Interviewer: The target is a DUF1934 domain-containing protein from Ligilactobacillus faecis: MVVKAQEVTITLKTIQTQANDVEEYDLETKGELFQKGETLYLRYEEELEGQTVKTTFKIKDEQLLLTRRERALSSSLDLRPGQLTTTRYQTQYGALYLEVNCLKYTFKRVDEKTGQLKATYELSNGQEILGKYKLRLQFKA

The starting nanobody, numbered sequentially along its chain, is: QVQLQESGGGLVQAGGSLRLSCAASGSIGRADVAGWYRQAPGKQREFVAISLLGQTSYAGSVKGRFTISRDNAKNTVYLQMNSLEPEDTAVYYCNVLSPVRNYWGQGTQVTVSA

Structure prediction before any mutation:
Amino acid sequence: MVVKAQEVTITLKTIQTQANDVEEYDLETKGELFQKGETLYLRYEEELEGQTVKTTFKIKDEQLLLTRRERALSSSLDLRPGQLTTTRYQTQYGALYLEVNCLKYTFKRVDEKTGQLKATYELSNGQEILGKYKLRLQFKA
Amino acid sequence: QVQLQESGGGLVQAGGSLRLSCAASGSIGRADVAGWYRQAPGKQREFVAISLLGQTSYAGSVKGRFTISRDNAKNTVYLQMNSLEPEDTAVYYCNVLSPVRNYWGQGTQVTVSA
Repeated sequence: MVVKAQEVTITLKTIQTQANDVEEYDLETKGELFQKGETLYLRYEEELEGQTVKTTFKIKDEQLLLTRRERALSSSLDLRPGQLTTTRYQTQYGALYLEVNCLKYTFKRVDEKTGQLKATYELSNGQEILGKYKLRLQFKA
Repeated sequence: QVQLQESGGGLVQAGGSLRLSCAASGSIGRADVAGWYRQAPGKQREFVAISLLGQTSYAGSVKGRFTISRDNAKNTVYLQMNSLEPEDTAVYYCNVLSPVRNYWGQGTQVTVSA
């Protein structure tokens, strides 16, 4: 059963640390918020160089599943605190994978239309840590 | 925010070779996927190649002729294009991405004459 979507402003910030290098990514956009069962959905679209890129966050108390889809490539990030998961990059010609270790995860809502998710995670190839990430996702109407 | 800039495009005869470069204004993460895409006039952008830690995937139409590579010390992604055909004519775009990050270049024109 799908609840009616609510327009929200989405703010996404990530900080990548790799050795001594720090890179910040910031996005602010309009998107949709809706609830289906215990899962909160937050999604938006971007027009990049003549392509539509669709991004969906599926948010639970202790899990974020992020997917990003465009015509030729999809990717996913599965953050579950205290668990090893995978990031997947899927094409019609095969998939590429990395291991994900989510170290910290908090999700707080002020009300039905306003909330904040923070996560800290590492990406690895199963043998070494390739990068460390801090993610902050905010939405409000 | 990382900016990507492609170079190395141009006009080449069929059967020839070109090497495209994509320079990043900041560090490309070891866990970031590097990729090349192309768009011919009047067509949708299509997948060419991606690379992640020695893993690669190529479109069937370019497999065996094109090679993606990267030099992390130079923050640069490459596409070696051999045995070029007129059908390879397009604007080629560099991409660096992760599930939460997505950077595109401005594109470089490749024109392959018969």

Designer: All structures here are computed, and every effect on binding is a prediction drawn from them, not a measurement.

Interviewer: What does Gly29Val do? This CDR1 glycine only grazes target Gln16 and Gln18.

Designer: Predicted affinity decreases sharply, and the variant has no reliable pose. Glycine may allow a backbone turn that branched valine resists. The starting design remains the template.

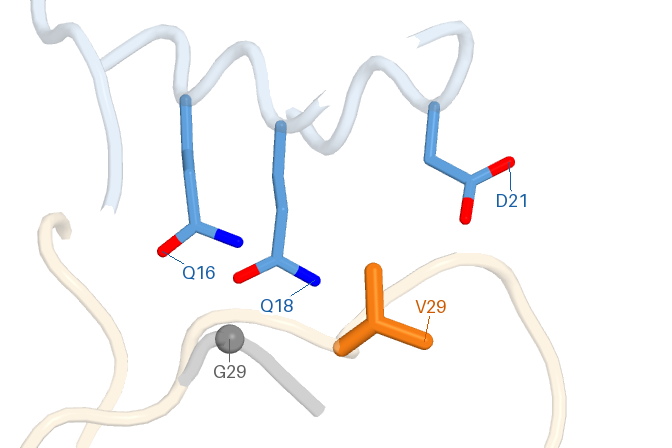
Gly29Val overlaid on the template's pose near Gln16, Gln18 and Asp21, with the old side chain gray, the new one orange and target residues blue. Here and below, any dashes link polar atoms that lie close in one sampled model; the description keeps to bonds found in a majority of the models.

Interviewer: And Ala31Phe, where the CDR1 alanine rests against target Leu123 and Leu130?

Designer: Predicted binding is much weaker, with no dependable placement, so the alanine stays. Leucines suit a hydrophobic partner, but there is probably too little room for a ring.

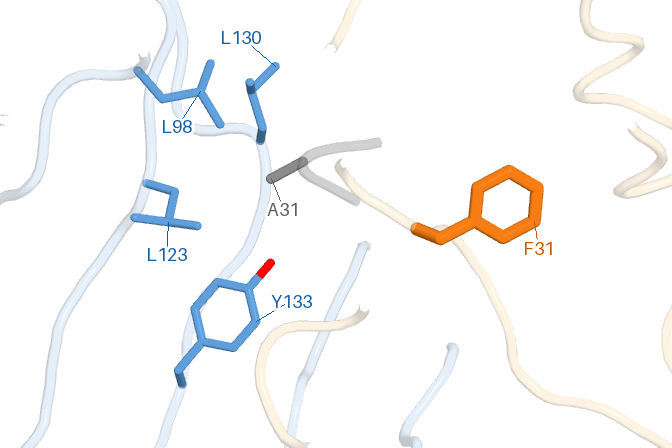
Ala31Phe overlaid on the template's pose near target Leu98, Leu123, Leu130 and Tyr133.

Interviewer: Next come Leu52Val and Val100Trp together. Leu52 in CDR2 meets target Tyr89, Leu96 and Leu98, while Val100 in CDR3 meets target Thr14 and Leu66.

Designer: This is a far poorer predicted binder, with no convincing pose, and neither mutation is kept. Valine may fall short of its hydrophobic patch, or tryptophan may crowd the target's strands; the pair leaves that open.

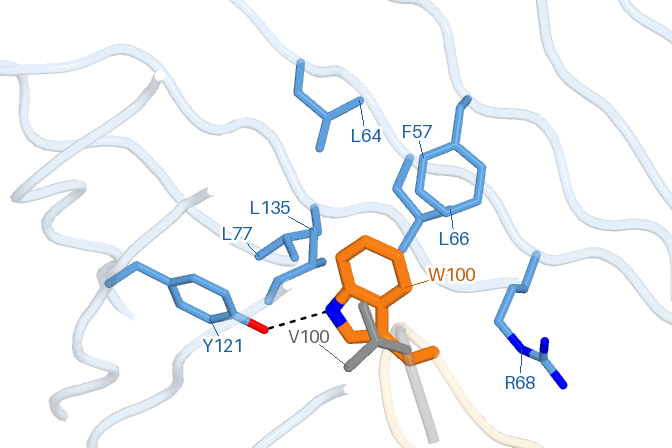
Val100Trp near target Phe57, Leu66, Arg68 and Leu77.

Interviewer: What about Ser98Thr in CDR3? The serine just brushes target Arg68, Ser75 and Tyr89.

Designer: Predicted affinity increases, making this the template. Threonine itself only skims target Gln16 and Tyr89. Elsewhere, nanobody Gln55 gains a hydrogen bond to the backbone of target Tyr97 and nanobody Trp104 reaches target Glu49, though some other contacts go. The branched side chain may steady the loop.

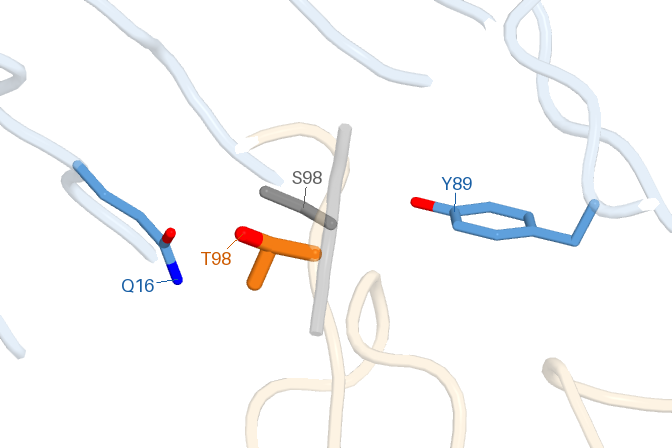
Ser98Thr beside target Gln16 and Tyr89.

Interviewer: Ser51 in CDR2 hardly reaches target Leu96. How does Ser51Phe fare?

Designer: Predicted binding is far weaker, so serine stays. The ring finds no lasting partner and the pose shifts. Nanobody Arg30 trades its salt bridge with target Glu128 for one with Asp21, and loses Leu130. The added bulk may disturb the nanobody's own loop arrangement.

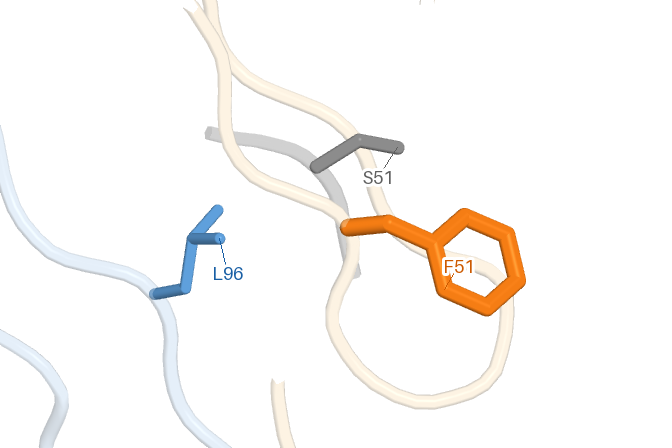
Ser51Phe with target Leu96.

Interviewer: Arg101 in CDR3 hydrogen-bonds to target Gln16 and lies against Tyr25. What happens with Arg101Ile?

Designer: There is a large decrease in predicted affinity and no trustworthy pose, so the template stands. Isoleucine is shorter, branches near the backbone and lacks a flat end, which may make it a poor match for that tyrosine.

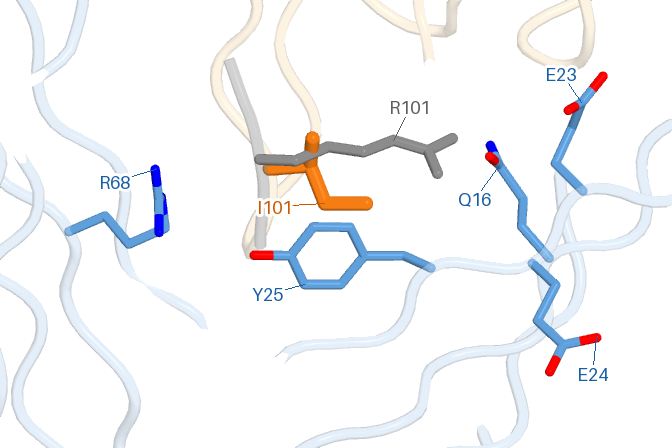
Arg101Ile near target Gln16, Glu23, Tyr25 and Arg68.

Interviewer: Take Arg30Leu with Tyr103Leu. Arg30 in CDR1 forms a salt bridge with target Glu128, touches Leu130 and bonds through its backbone to Gln18. Tyr103 in CDR3 has no persistent contact in this template.

Designer: The variant is a much poorer predicted binder, its placement is uncertain, and it is dropped. Losing the charge pair is a plausible cause, although the tyrosine could matter for loop shape.

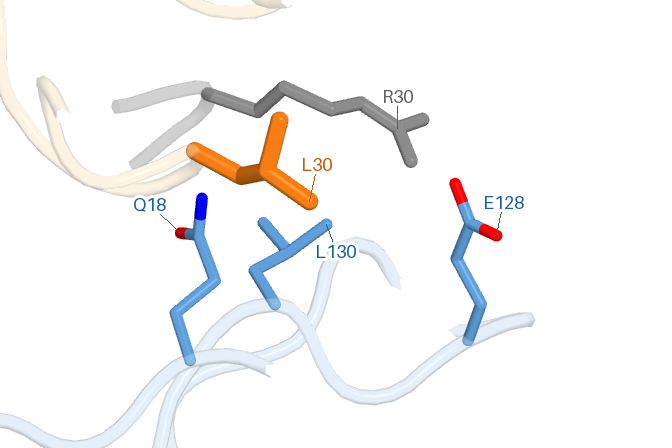
Arg30Leu near target Gln18, Glu128 and Leu130.

Interviewer: And Ala31Tyr? Alongside target Leu123 and Leu130, the alanine now has a backbone hydrogen bond to Gln18.

Designer: Predicted affinity falls steeply, no pose is well supported, and alanine is retained. Tyrosine fares like phenylalanine despite its hydroxyl, which points to size as the obstacle.

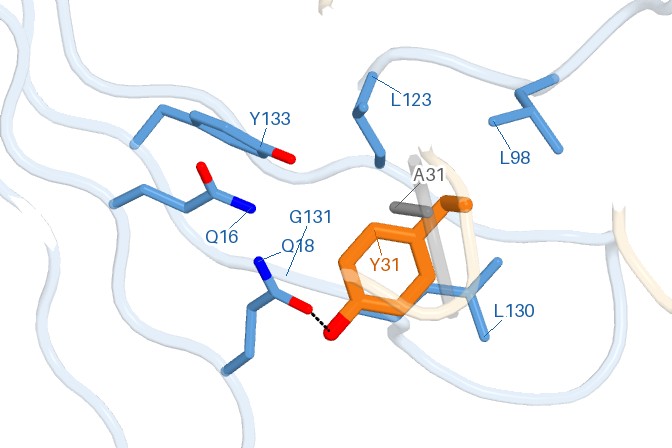
Ala31Tyr near target Gln18, Leu123, Leu130 and Tyr133.

Interviewer: How about Leu53Ala with Val100Ile? Leu53 in CDR2 leans on target Leu130; Val100 touches target Thr14, and its backbone bonds to Arg68.

Designer: Predicted binding is stronger, and both mutations enter the template. Ala53 makes only faint contact with target Leu98 and Leu130, while Ile100 nestles among target Leu12, Thr14, Tyr25 and Leu66. One extra carbon may fill that largely hydrophobic hollow where tryptophan could overfill it, but neither mutation can be credited alone.

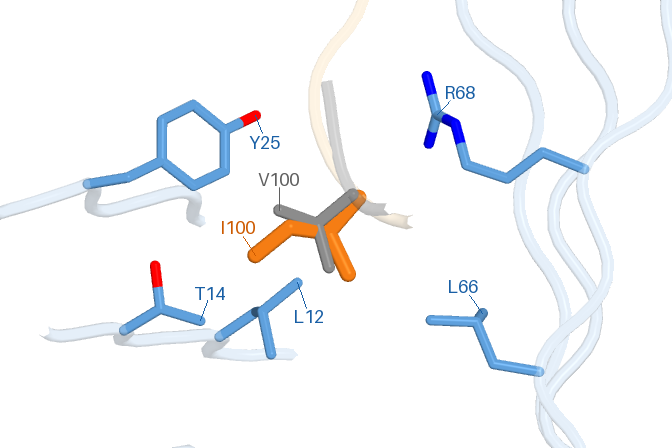
Val100Ile among target Leu12, Thr14, Tyr25, Leu66 and Arg68.

Interviewer: Leu97 in CDR3 sits against target Leu73 and Tyr89. What does Leu97Phe bring?

Designer: Predicted affinity decreases, so leucine stays. The ring keeps both partners and adds target Arg68 and Ser75, but nanobody Arg101 loses a salt bridge to target Glu23. The larger side chain may nudge the loop out of its preferred fit.

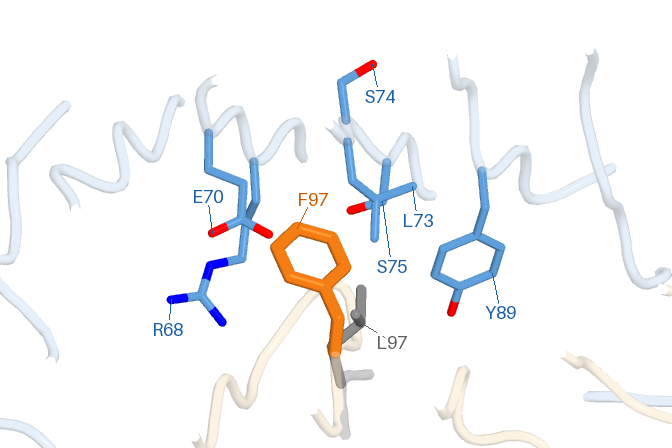
Leu97Phe near target Arg68, Leu73, Ser75 and Tyr89.

Interviewer: Now Ser57Trp and Pro99Glu. Ser57 in CDR2 hydrogen-bonds to the backbone of target Tyr93, and Pro99 in CDR3 lies against target Leu77 and Tyr89.

Designer: Together they give a far poorer predicted binder and are set aside. Trp57 covers target Tyr93, Gly94 and Leu96 and bonds to the Ala95 backbone. Glu99 hydrogen-bonds to target Tyr121 and meets Tyr133. Replacing rigid proline with a charge in hydrophobic surroundings could outweigh those gains, though tryptophan may also contribute.

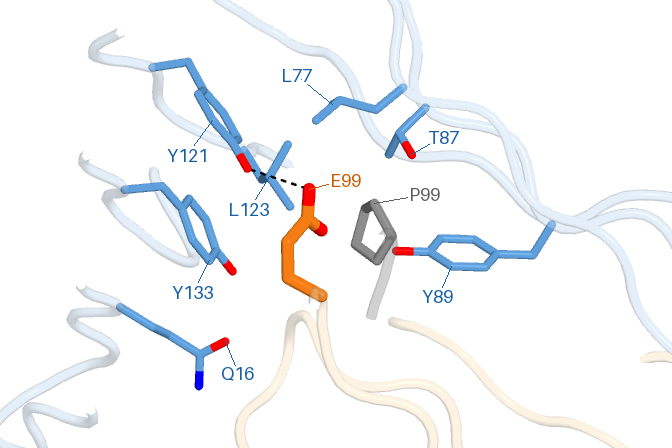
Pro99Glu near target Leu77, Tyr89, Tyr121 and Tyr133.

Interviewer: Asn102 in CDR3 touches target Leu48 and hydrogen-bonds to Glu70. What of Asn102Thr?

Designer: It is a better predicted binder and becomes the template. Thr102 sits against target Glu70 and hydrogen-bonds to both it and Arg68, so a compact hydroxyl side chain seems to suit these charged neighbors. Nanobody Pro99 also exchanges target Leu77 and Tyr89 for Tyr133, while target Leu73 passes from nanobody Leu97 to Ile50.

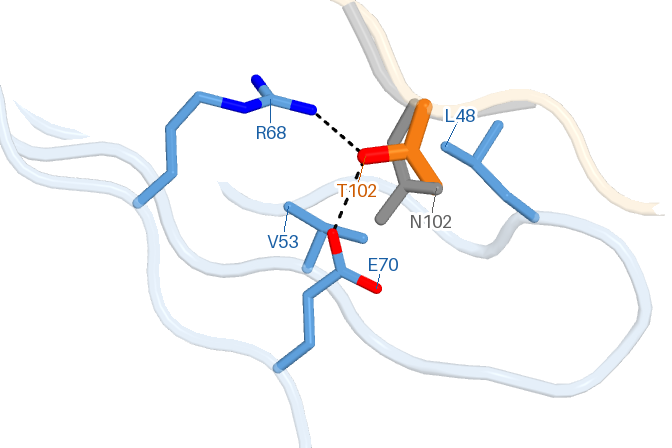
Asn102Thr near target Leu48, Arg68 and Glu70.

Interviewer: What about Arg101Tyr? The arginine's steady contact is now just target Tyr25.

Designer: Predicted binding is essentially unchanged, and the template keeps arginine. Tyrosine also lies against target Tyr25, although CDR1 loses hydrogen bonds to target Gln18. Given the isoleucine result on an earlier template, a long side chain with a flat surface may matter more here than charge.

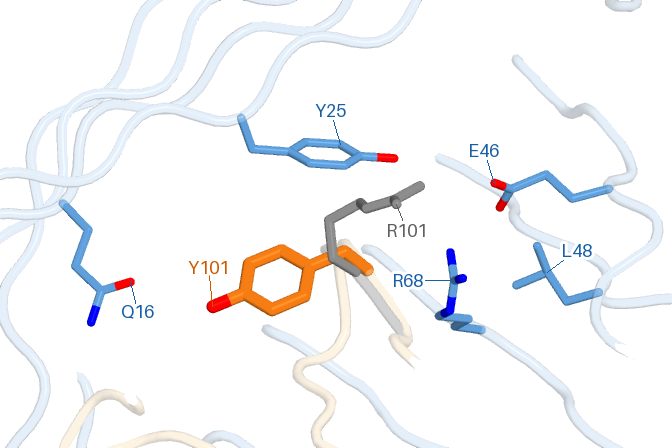
Arg101Tyr near target Gln16, Tyr25 and Arg68.

Interviewer: Consider Asp32Thr with Thr102Lys. Asp32 in CDR1 hydrogen-bonds to target Gln18, and Thr102 to target Arg68 and Glu70.

Designer: Predicted binding is weaker, so neither is adopted. Lys102 forms a salt bridge with target Glu70 but gives up the bond to Arg68, whose positive charge may repel it. Thr32 merely grazes target Gln16, and the backbone bond from nanobody Ala31 to target Gln18 disappears too. Either mutation could be responsible.

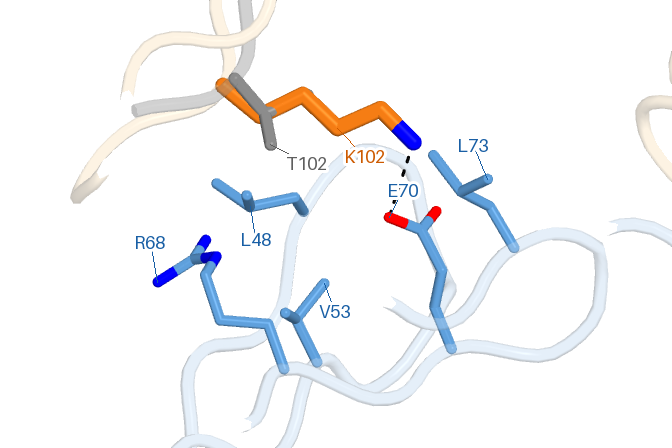
Thr102Lys near target Arg68, Glu70 and Leu73.

Interviewer: And Ser57Gly, at the serine that bonds to the backbone of target Tyr93?

Designer: Predicted affinity holds about level, and serine stays in the template. Glycine makes no regular contact, while nanobody Leu97 regains target Leu73. The serine's hydrogen bond appears dispensable, perhaps because water can replace it.

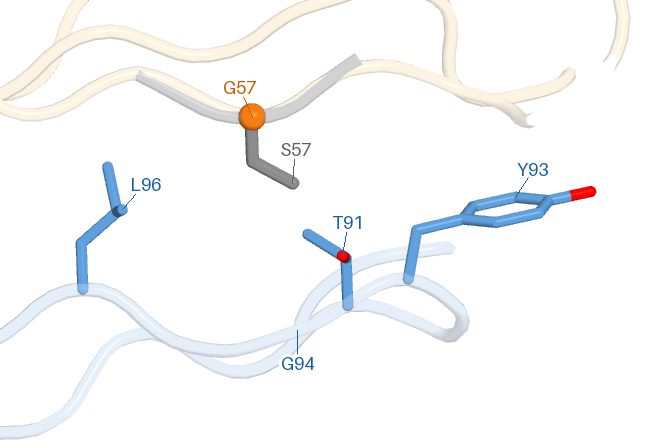
Ser57Gly near target Tyr93, Gly94 and Leu96.

Interviewer: What do Tyr58Arg and Thr98Tyr do together? Tyr58 in CDR2 lightly touches target Tyr93, and Thr98 skims target Gln16 and Tyr89.

Designer: They make a poorer predicted binder, leaving the template as it is. Arg58 still only brushes target Tyr93, Tyr98 brushes Gln16, and target Leu73 passes from nanobody Ile50 back to Leu97. These contacts don't explain the decline or show which mutation causes it.

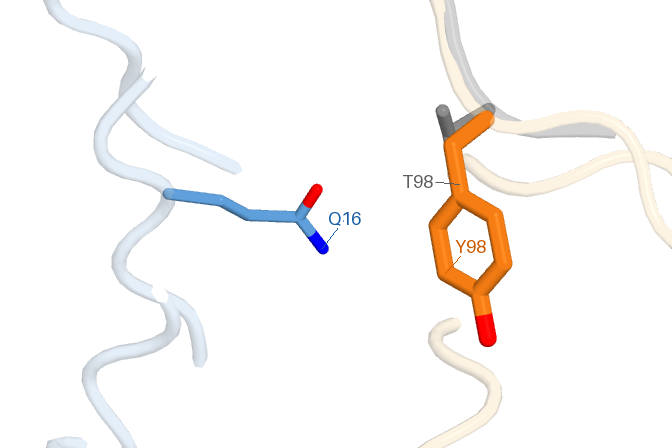
Thr98Tyr beside target Gln16.

Interviewer: Ile50 in CDR2 contacts target Leu73 and Leu96. How does Ile50Lys turn out?

Designer: Predicted affinity decreases greatly, so isoleucine remains. Lysine hydrogen-bonds to the backbone of target Tyr89 and Gly94 and lies along Thr91 and Leu96. Those bonds probably cannot repay the cost of burying a charge without an acidic partner.

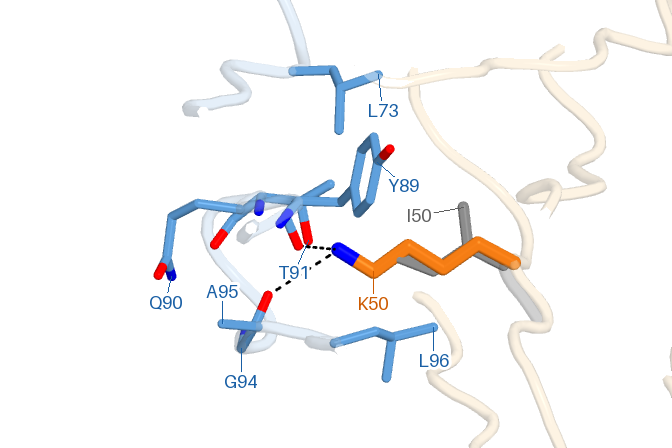
Ile50Lys among target Leu73, Tyr89, Thr91, Gly94 and Leu96.

Interviewer: And Ala31Thr with Thr98Asn? Ala31 has its backbone bond to target Gln18 and its contacts with Leu123 and Leu130; Thr98 makes only glancing contact.

Designer: Predicted binding is about the same, and the template is retained. Thr31 hydrogen-bonds to target Gln16, Gln18 and Tyr133 and meets Leu98 as well as the other leucines. Asn98 touches its surroundings only lightly, and nanobody Asp32 loses its bond to target Gln18. Threonine seems to fit at 31 where rings do not, though the two mutations could offset each other.

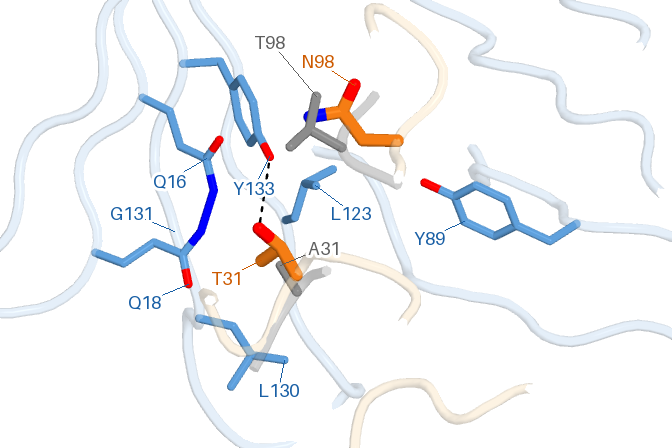
Ala31Thr and Thr98Asn near target Gln16, Gln18, Tyr89, Leu123, Leu130 and Tyr133.

Interviewer: Which design comes out best overall?

Designer: The one carrying Leu53Ala, Ser98Thr, Val100Ile and Asn102Thr. It has a confidently modeled interface and is a far better predicted binder than the start. Its sequence is: QVQLQESGGGLVQAGGSLRLSCAASGSIGRADVAGWYRQAPGKQREFVAISLAGQTSYAGSVKGRFTISRDNAKNTVYLQMNSLEPEDTAVYYCNVLTPIRTYWGQGTQVTVSA

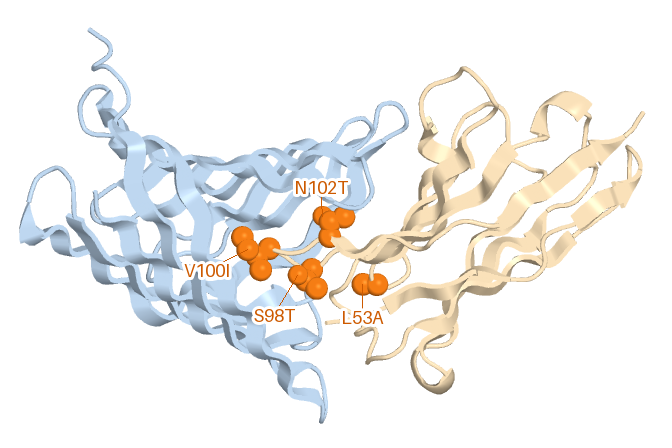
The final complex, with the target pale blue, the nanobody pale orange and side chains that differ from the start shown as orange spheres.

Interviewer: What does this target want from a binder?

Designer: The predictions favor moderately sized hydrophobic side chains against its strands. In the nanobody, Ile100 fits among target Leu12, Tyr25 and Leu66, Leu97 meets target Tyr89, and Pro99 meets target Tyr133. Ile50 and Leu52 cover the patch around target Leu96. Framework residues extend the interface, with Phe47 against target Thr91 and Tyr93, and Trp104 against target Leu48, Glu49 and Gln51.

Among polar contacts, they favor threonine at 102, bonding to target Arg68 and Glu70, and retaining Arg30 by target Glu128 and Asp32 by target Gln18, though those two are changed only alongside other mutations. Nanobody position 101 accepts arginine or tyrosine against target Tyr25. Position 98 prefers threonine to serine, 31 should stay small, and 29 is best left as glycine.

The predictions argue against rings at 31, 51 and 97, isoleucine at 101 and lysine at 50. More tentatively, they discourage tryptophan at 100 and glutamate at 99. Added contacts alone do not ensure stronger predicted binding; size and charge have to suit the site as well.